# Substitutions in a nanobody directed at a bacterial phosphatase

The target was a bacterial 3-deoxy-D-manno-octulosonate 8-phosphate phosphatase, with the sequence: MILNKKTLLSKIKLFIFDFDGVLTNNTVYLDQNGNELVNCSRSDGLAFDLLRKLNKDMYIISTETNPVVNARAKKLKVPVLQGIKNKAELLEDIVQDNNFEFSQVCYIGNDINDYFAMKLCGLKVCPSDSHKRIIEIADVVLSSKGGHGIVRELIEDVFQIDMLEVLYTKGNK

The starting binder was a nanobody (VHH), with the sequence: QLQLVESGGGLVQAGGSMRLSCAASRNIGILAMGWHRQAPGKQRELVAKIGLGGPYYADSVKGRFTISRDNTKNTVYLQMNSLKVEDTAVYYCAAYNLAARDPYWGQGTQVTVSS

The site combined the target's N-terminal region, residues around Lys119 to Lys124, and a helix bearing Ile135 and Glu136 that led into a loop from Ala138 to Ser143. Residues are numbered sequentially along each chain, without an antibody numbering scheme. All structures and effects on binding were computed, and none was measured.

## Trial 1: Asn27→Phe/Leu31→His

For Asn27→Phe/Leu31→His, binding was expected to fall sharply. In the binder's CDR1, Asn27 had hydrogen-bonded to the backbone of target Met1, while Leu31 lay against target Leu8 and Asp139. The variant could not be placed reliably, and neither substitution could be singled out. The starting design remained the running best.

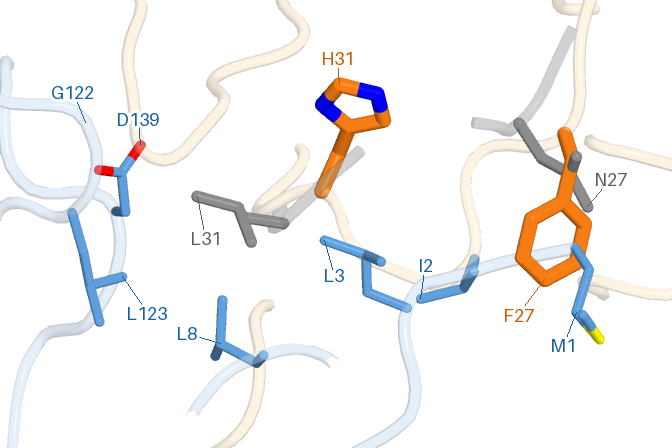
Asn27→Phe/Leu31→His is laid onto the earlier pose near target Met1, Leu8 and Asp139, with old side chains gray, new ones orange and target residues blue. Only one of the repeated predictions is pictured each time, with dashes for its possible hydrogen bonds; the text counts only contacts that most of the models share.

## Trial 2: Gly51→Thr

Gly51→Thr, placed in the running best, gave a large favorable shift in predicted binding. Glycine at this CDR2 position had made no stable contact. Threonine rested against target Asp139, Val140 and Val141 and hydrogen-bonded to the Val141 backbone, suggesting that its compact side chain filled a gap beside the loop. The binder also shifted, bringing its Ile30 onto the target's N-terminal region while its Leu31 and Tyr96 lost contacts. Thr51 was carried forward.

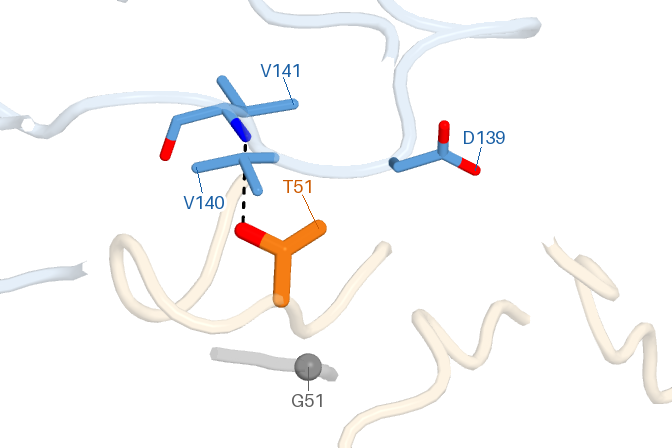
Gly51→Thr is shown beside target Asp139, Val140 and Val141.

## Trial 3: Gly53→Asp/Arg101→Tyr

Once Gly53→Asp/Arg101→Tyr was made, the modelled interaction was severely undermined. Binder Gly53 had grazed target Val140 to Ser143 and Glu153, and Arg101 in CDR3 had grazed target Lys119 and Leu120. No dependable pose emerged, and the pair was dropped. Repulsion between the aspartate and target Glu153 was one possible cause.

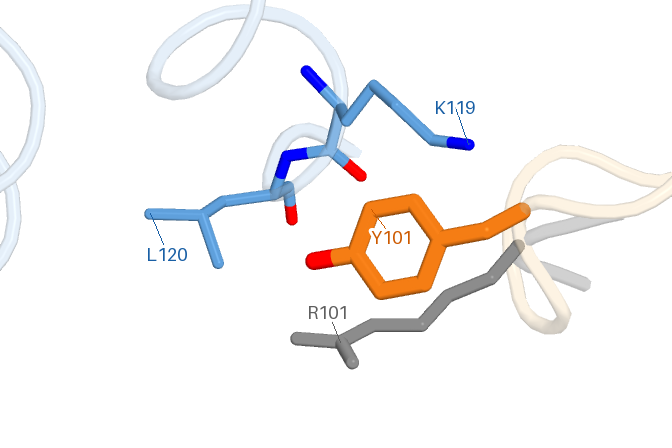
Arg101→Tyr is laid onto the earlier pose near target Lys119 and Leu120.

## Trial 4: Gly54→Asp

Gly54→Asp was predicted to bind far more loosely than the running best. This CDR2 glycine had only brushed target Val141, yet its replacement left the binder's placement uncertain. The loop may have needed glycine's flexibility or been unable to accommodate a charge. Gly54 stayed.

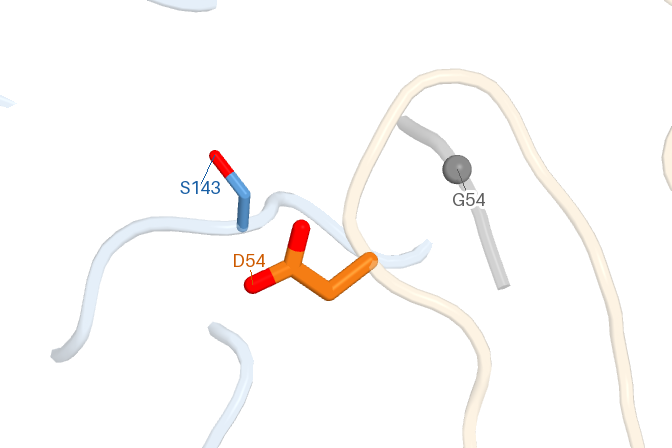
Gly54→Asp is shown with target Ser143.

## Trial 5: Gly53→Asn

According to the model, Gly53→Asn probably lowered affinity greatly. Asparagine turned a marginal contact with target Glu153 into a hydrogen bond, but the binder moved and its Ile30 left target Leu3, Asn4 and Leu8. The new bond apparently did not repay the cost of fitting a side chain here, and glycine was retained.

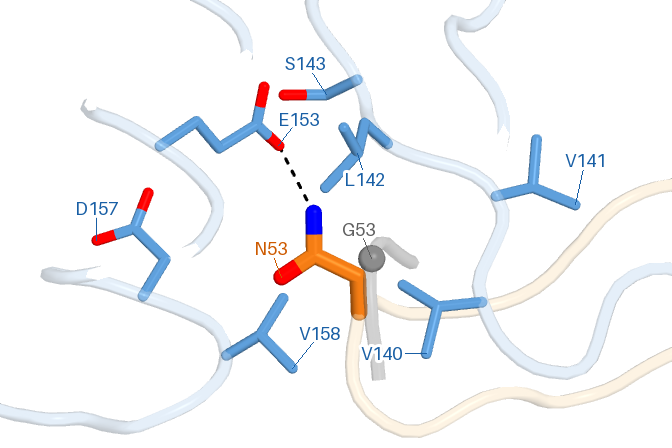
Gly53→Asn is shown near target Val140 to Ser143 and Glu153.

## Trial 6: Tyr56→Trp/Tyr96→Asn

For Tyr56→Trp/Tyr96→Asn, the model expected binding to rise. In CDR2, tryptophan covered target Ile135 and Val141 as tyrosine had, perhaps burying these hydrophobic residues more fully. In CDR3, Tyr96 had scarcely reached target Glu136 and Asp139, whereas asparagine hydrogen-bonded to target Asp139 and the Ala138 backbone. Binder framework Leu46 also met target Ile135. Either substitution could have supplied the gain, and both were carried forward.

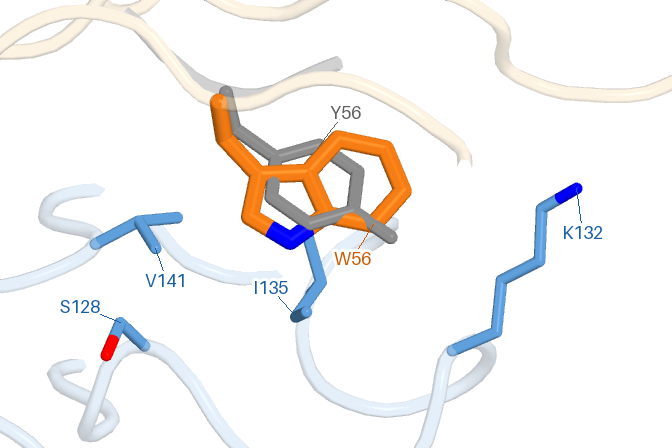
Tyr56→Trp is shown with target Ser128, Lys132, Ile135 and Val141.

## Trial 7: Leu31→Ala

Leu31→Ala, introduced into the running best, left predicted binding about where it was. Neither residue made steady contact with the target, which probably explained why shortening the side chain mattered little. Leucine was kept.

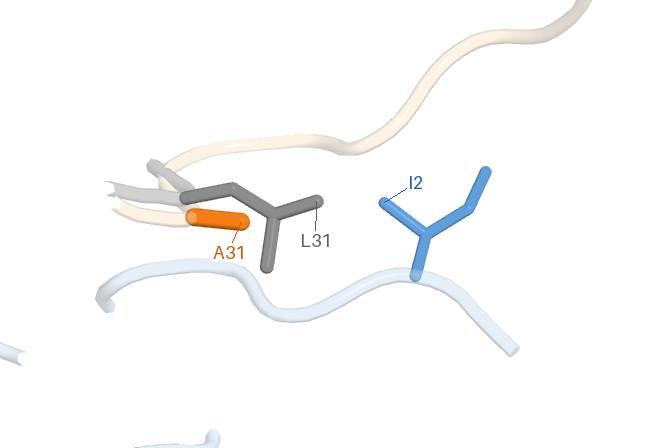
Leu31→Ala is shown with target Ile2.

## Trial 8: Ala32→Val/Gly53→Lys

With Ala32→Val/Gly53→Lys in place, the computed interaction was much weaker. Binder residue 32, in CDR1, stayed against target Asp139. Unlike glycine, lysine formed salt bridges with target Glu153 and Asp157 and a hydrogen bond to Ser143. However, the pose shifted, and despite gains elsewhere, binder Thr51 lost target Val140 and binder Ile30 lost target Asn4 and Leu8. The pair was discarded. Acidic, neutral and basic replacements of Gly53 had all accompanied large losses, suggesting a need for glycine, although only asparagine had been tried alone.

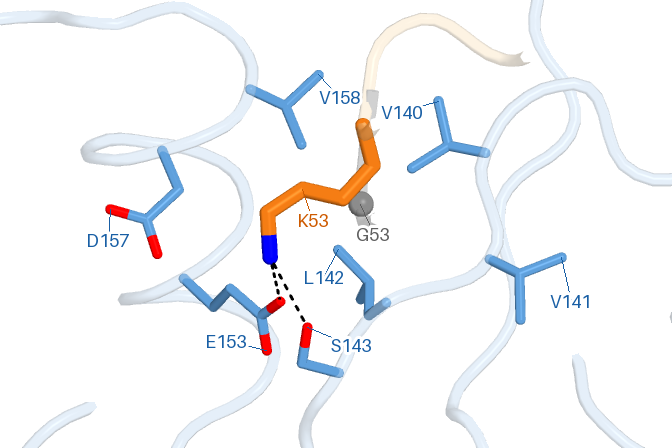
Gly53→Lys is shown near target Ser143, Glu153 and Asp157.

## Trial 9: Asn97→Val/Leu98→Tyr

Asn97→Val/Leu98→Tyr was predicted to bind more tightly than the running best. In CDR3, Leu98 had only skimmed target Gly122 and Asp139. Tyrosine nestled among target Leu3, Leu8, Lys11, Ile12, Ser103 and Gly122 and hydrogen-bonded to the Ser103 backbone. Binder residue 97 went from no stable contact to a faint one with target Asp139. Elsewhere in the binder, Leu31 and Ala99 gained contacts while Ile30 and Asn96 lost some. A ring with a polar tip plausibly suited this largely nonpolar pocket, although its contribution was not isolated. Both substitutions were carried forward.

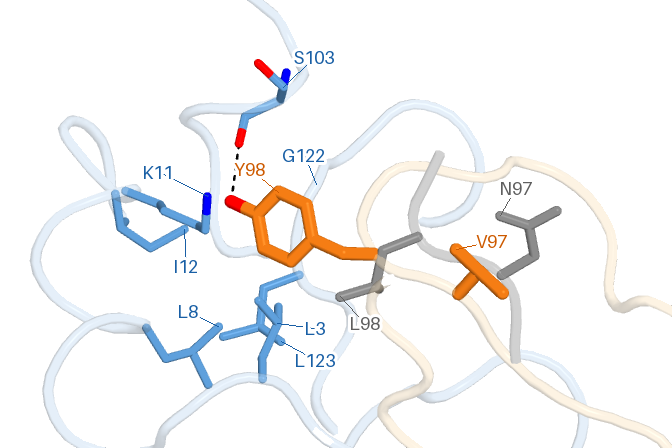
Asn97→Val/Leu98→Tyr is shown with target Leu3, Leu8, Lys11, Ile12 and Ser103.

## Trial 10: Leu31→Val/Tyr98→Ser

By the model's estimate, Leu31→Val/Tyr98→Ser probably reduced affinity. Serine kept none of the tyrosine's contacts, and binder Ala99 lost target Ser103. Valine retained leucine's contact with target Asp139 but no longer reached Leu3. Emptying the pocket was a likely explanation, though both substitutions removed contacts. Neither was adopted.

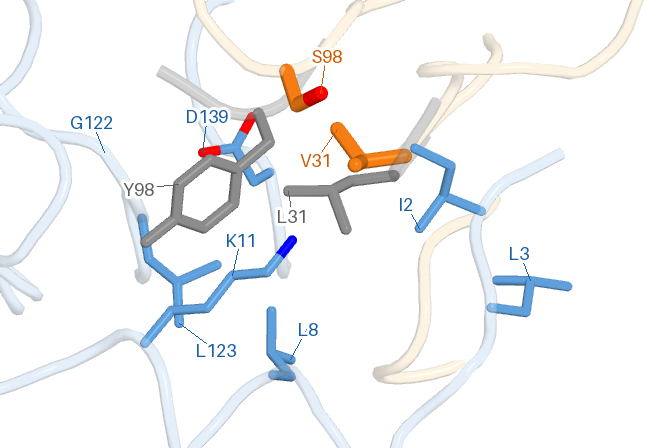
Leu31→Val/Tyr98→Ser is shown near target Leu3, Leu8, Gly122 and Asp139.

## Trial 11: Ala100→Glu/Asp102→Tyr

For Ala100→Glu/Asp102→Tyr, binding was expected to hold. Binder residue 100 hydrogen-bonded to target Lys124 through its own backbone, an interaction that glutamate preserved. Tyrosine gave up the salt bridge from binder Asp102 to target Lys119, while binder Leu31 gained target Leu8. The bridge was therefore either dispensable or compensated for, and the running best was unchanged.

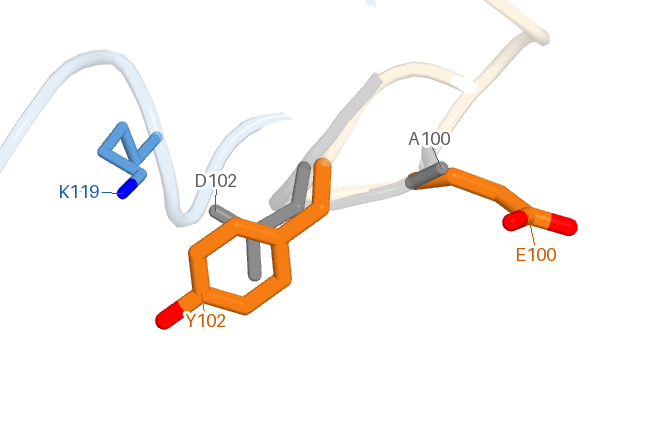
Ala100→Glu/Asp102→Tyr is shown with target Lys119.

## Trial 12: Thr51→Tyr

Thr51→Tyr, placed in the running best, caused a large unfavorable shift in modelled binding. Tyrosine preserved the contacts with target Val140 and Val141, including the hydrogen bond, but lost Asp139. Binder Ala32 and Leu52 also parted from target Asp139 and Val158, respectively. The ring was probably too bulky to let its neighbors sit closely, and threonine stayed.

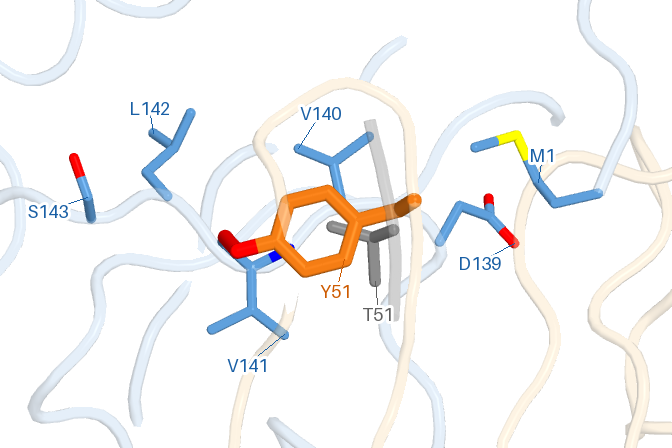
Thr51→Tyr is shown beside target Asp139 to Ser143.

## Trial 13: Leu31→Asp/Leu52→Phe

Once Leu31→Asp/Leu52→Phe was made, the predicted interaction weakened. Aspartate lost the contacts of binder Leu31 with target Leu3 and Asp139, possibly through repulsion by the latter. Phenylalanine in CDR2 kept target Val158 and added Lys5, Leu8 and Val140. These extra contacts did not yield a better design, but the pairing left phenylalanine's own effect unknown. Both leucines were retained.

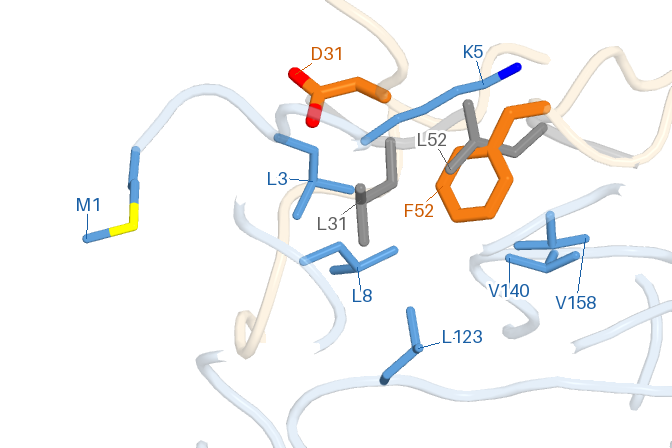
Leu31→Asp/Leu52→Phe is shown with target Leu3, Lys5, Leu8, Val140 and Val158.

## Trial 14: Thr51→Pro/Trp56→Phe

Thr51→Pro/Trp56→Phe was computed to bind far more loosely than the running best. Proline lost the hydrogen bond to target Val141 and only brushed Asp139, while phenylalanine kept target Val141 but lost Ile135. Binder Ala32, Leu46 and Leu52 also lost contacts. Proline's rigid backbone, the smaller aromatic ring or both may have unseated CDR2, and the pair was set aside.

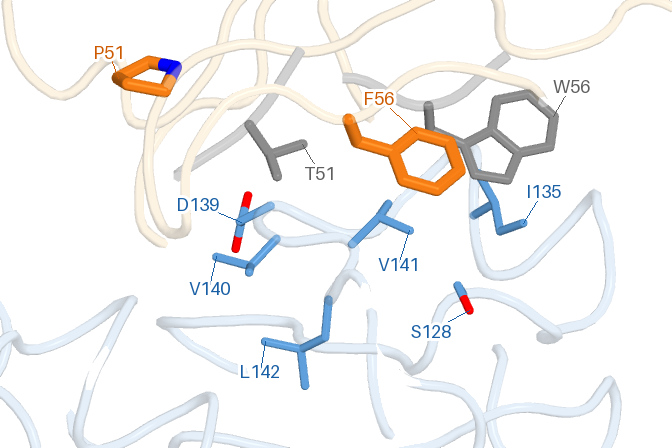
Thr51→Pro/Trp56→Phe is shown with target Ile135 and Asp139 to Leu142.

## Trial 15: Arg101→Pro

According to the model, Arg101→Pro probably did little to affinity. Arginine had lightly touched target Lys119 and Leu120, and proline settled against Lys119. Binder Asn96 gained a hydrogen bond to the target Glu136 backbone, while binder Ala32 lost target Asp139. The position appeared peripheral, and arginine was kept.

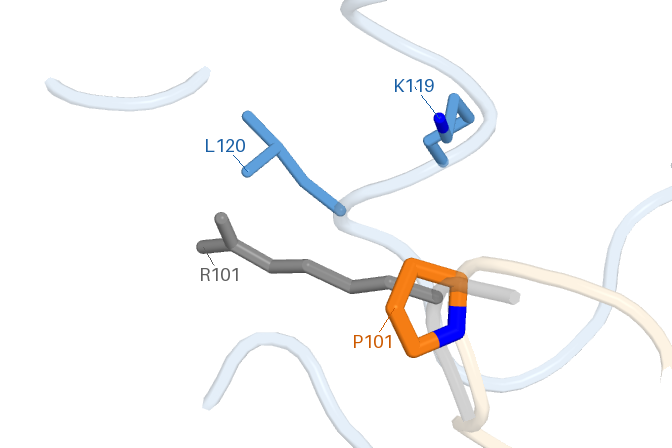
Arg101→Pro is shown with target Lys119 and Leu120.

## Trial 16: Ile30→Val/Arg101→Tyr

For Ile30→Val/Arg101→Tyr, the model expected binding to stay about level. Valine gave up isoleucine's faint contacts with target Met1 to Leu3, while tyrosine lay more fully against target Lys119 and Leu120 than arginine had. The pair was not adopted, but its tolerance suggested that Gly53→Asp had caused the loss in trial 3, albeit in a different background.

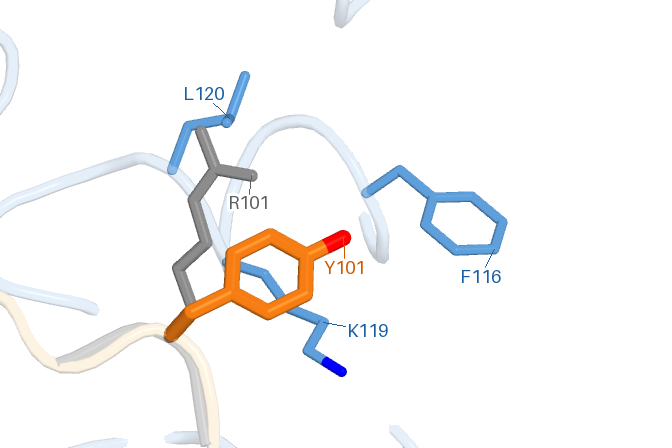
Arg101→Tyr is shown with target Phe116, Lys119 and Leu120.

## Trial 17: Gly29→Asp

Gly29→Asp, introduced into the running best, left predicted binding essentially unchanged. Both residues at this CDR1 position merely grazed target Leu3, consistent with a place at the interface's edge. Binder Leu31 gained target Leu8, and binder Tyr98 lost target Ile12. Glycine was retained.

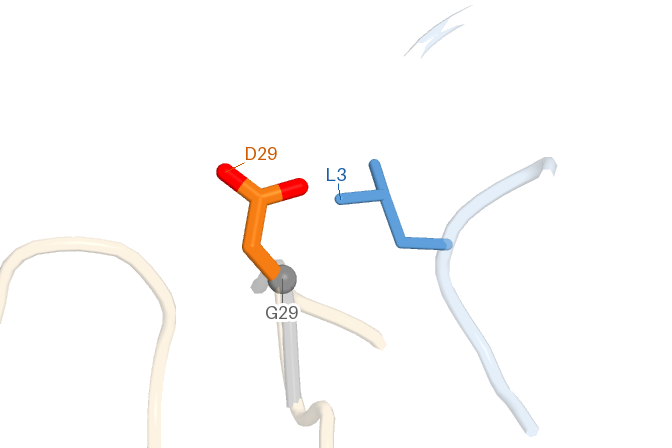
Gly29→Asp is shown with target Leu3.

## The overall best design

The best design came from trial 9 and carried Gly51→Thr/Tyr56→Trp/Tyr96→Asn/Asn97→Val/Leu98→Tyr. Its interface was confidently modelled, and its predicted binding was far better than that of the starting design.

Its sequence was: QLQLVESGGGLVQAGGSMRLSCAASRNIGILAMGWHRQAPGKQRELVAKITLGGPWYADSVKGRFTISRDNTKNTVYLQMNSLKVEDTAVYYCAANVYAARDPYWGQGTQVTVSS

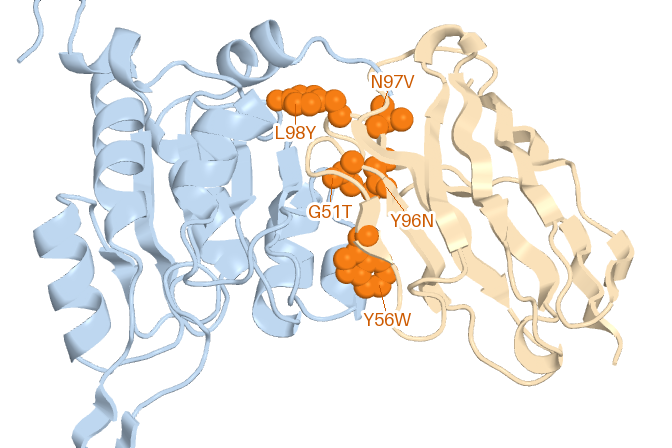
The final complex is shown with the target pale blue, the binder pale orange and the side chains that differ from the start as orange spheres.

## What the predictions favored

The predictions favored a binder anchored through CDR2 and CDR3. In CDR2, this meant a compact threonine at 51 against target Asp139 to Val141 and a broad aromatic residue at 56 over target Ile135 and Val141. Binder Lys49, never varied, hydrogen-bonded to the target backbone at Ile135, Glu136 and Ala138. In CDR3, the favored designs had a small polar asparagine at 96, finally bonded to the target Ile137 backbone, and tyrosine at 98 between the target's N-terminal region and Ser103. Leucine at 31 added contact with target Leu3 and Asp139. The preferences at binder positions 31, 56, 96 and 98 rested on paired substitutions.

Binder positions 29, 30 and 100 to 102 tolerated change without predicted benefit. The predictions disfavored replacing Gly53 or Gly54 and placing tyrosine at 51, as well as variants containing Pro51, Ser98, Asp31 or Phe27 with His31. At this site, preserving the close fit of CDR2 appeared to matter more than adding hydrogen bonds or salt bridges around it.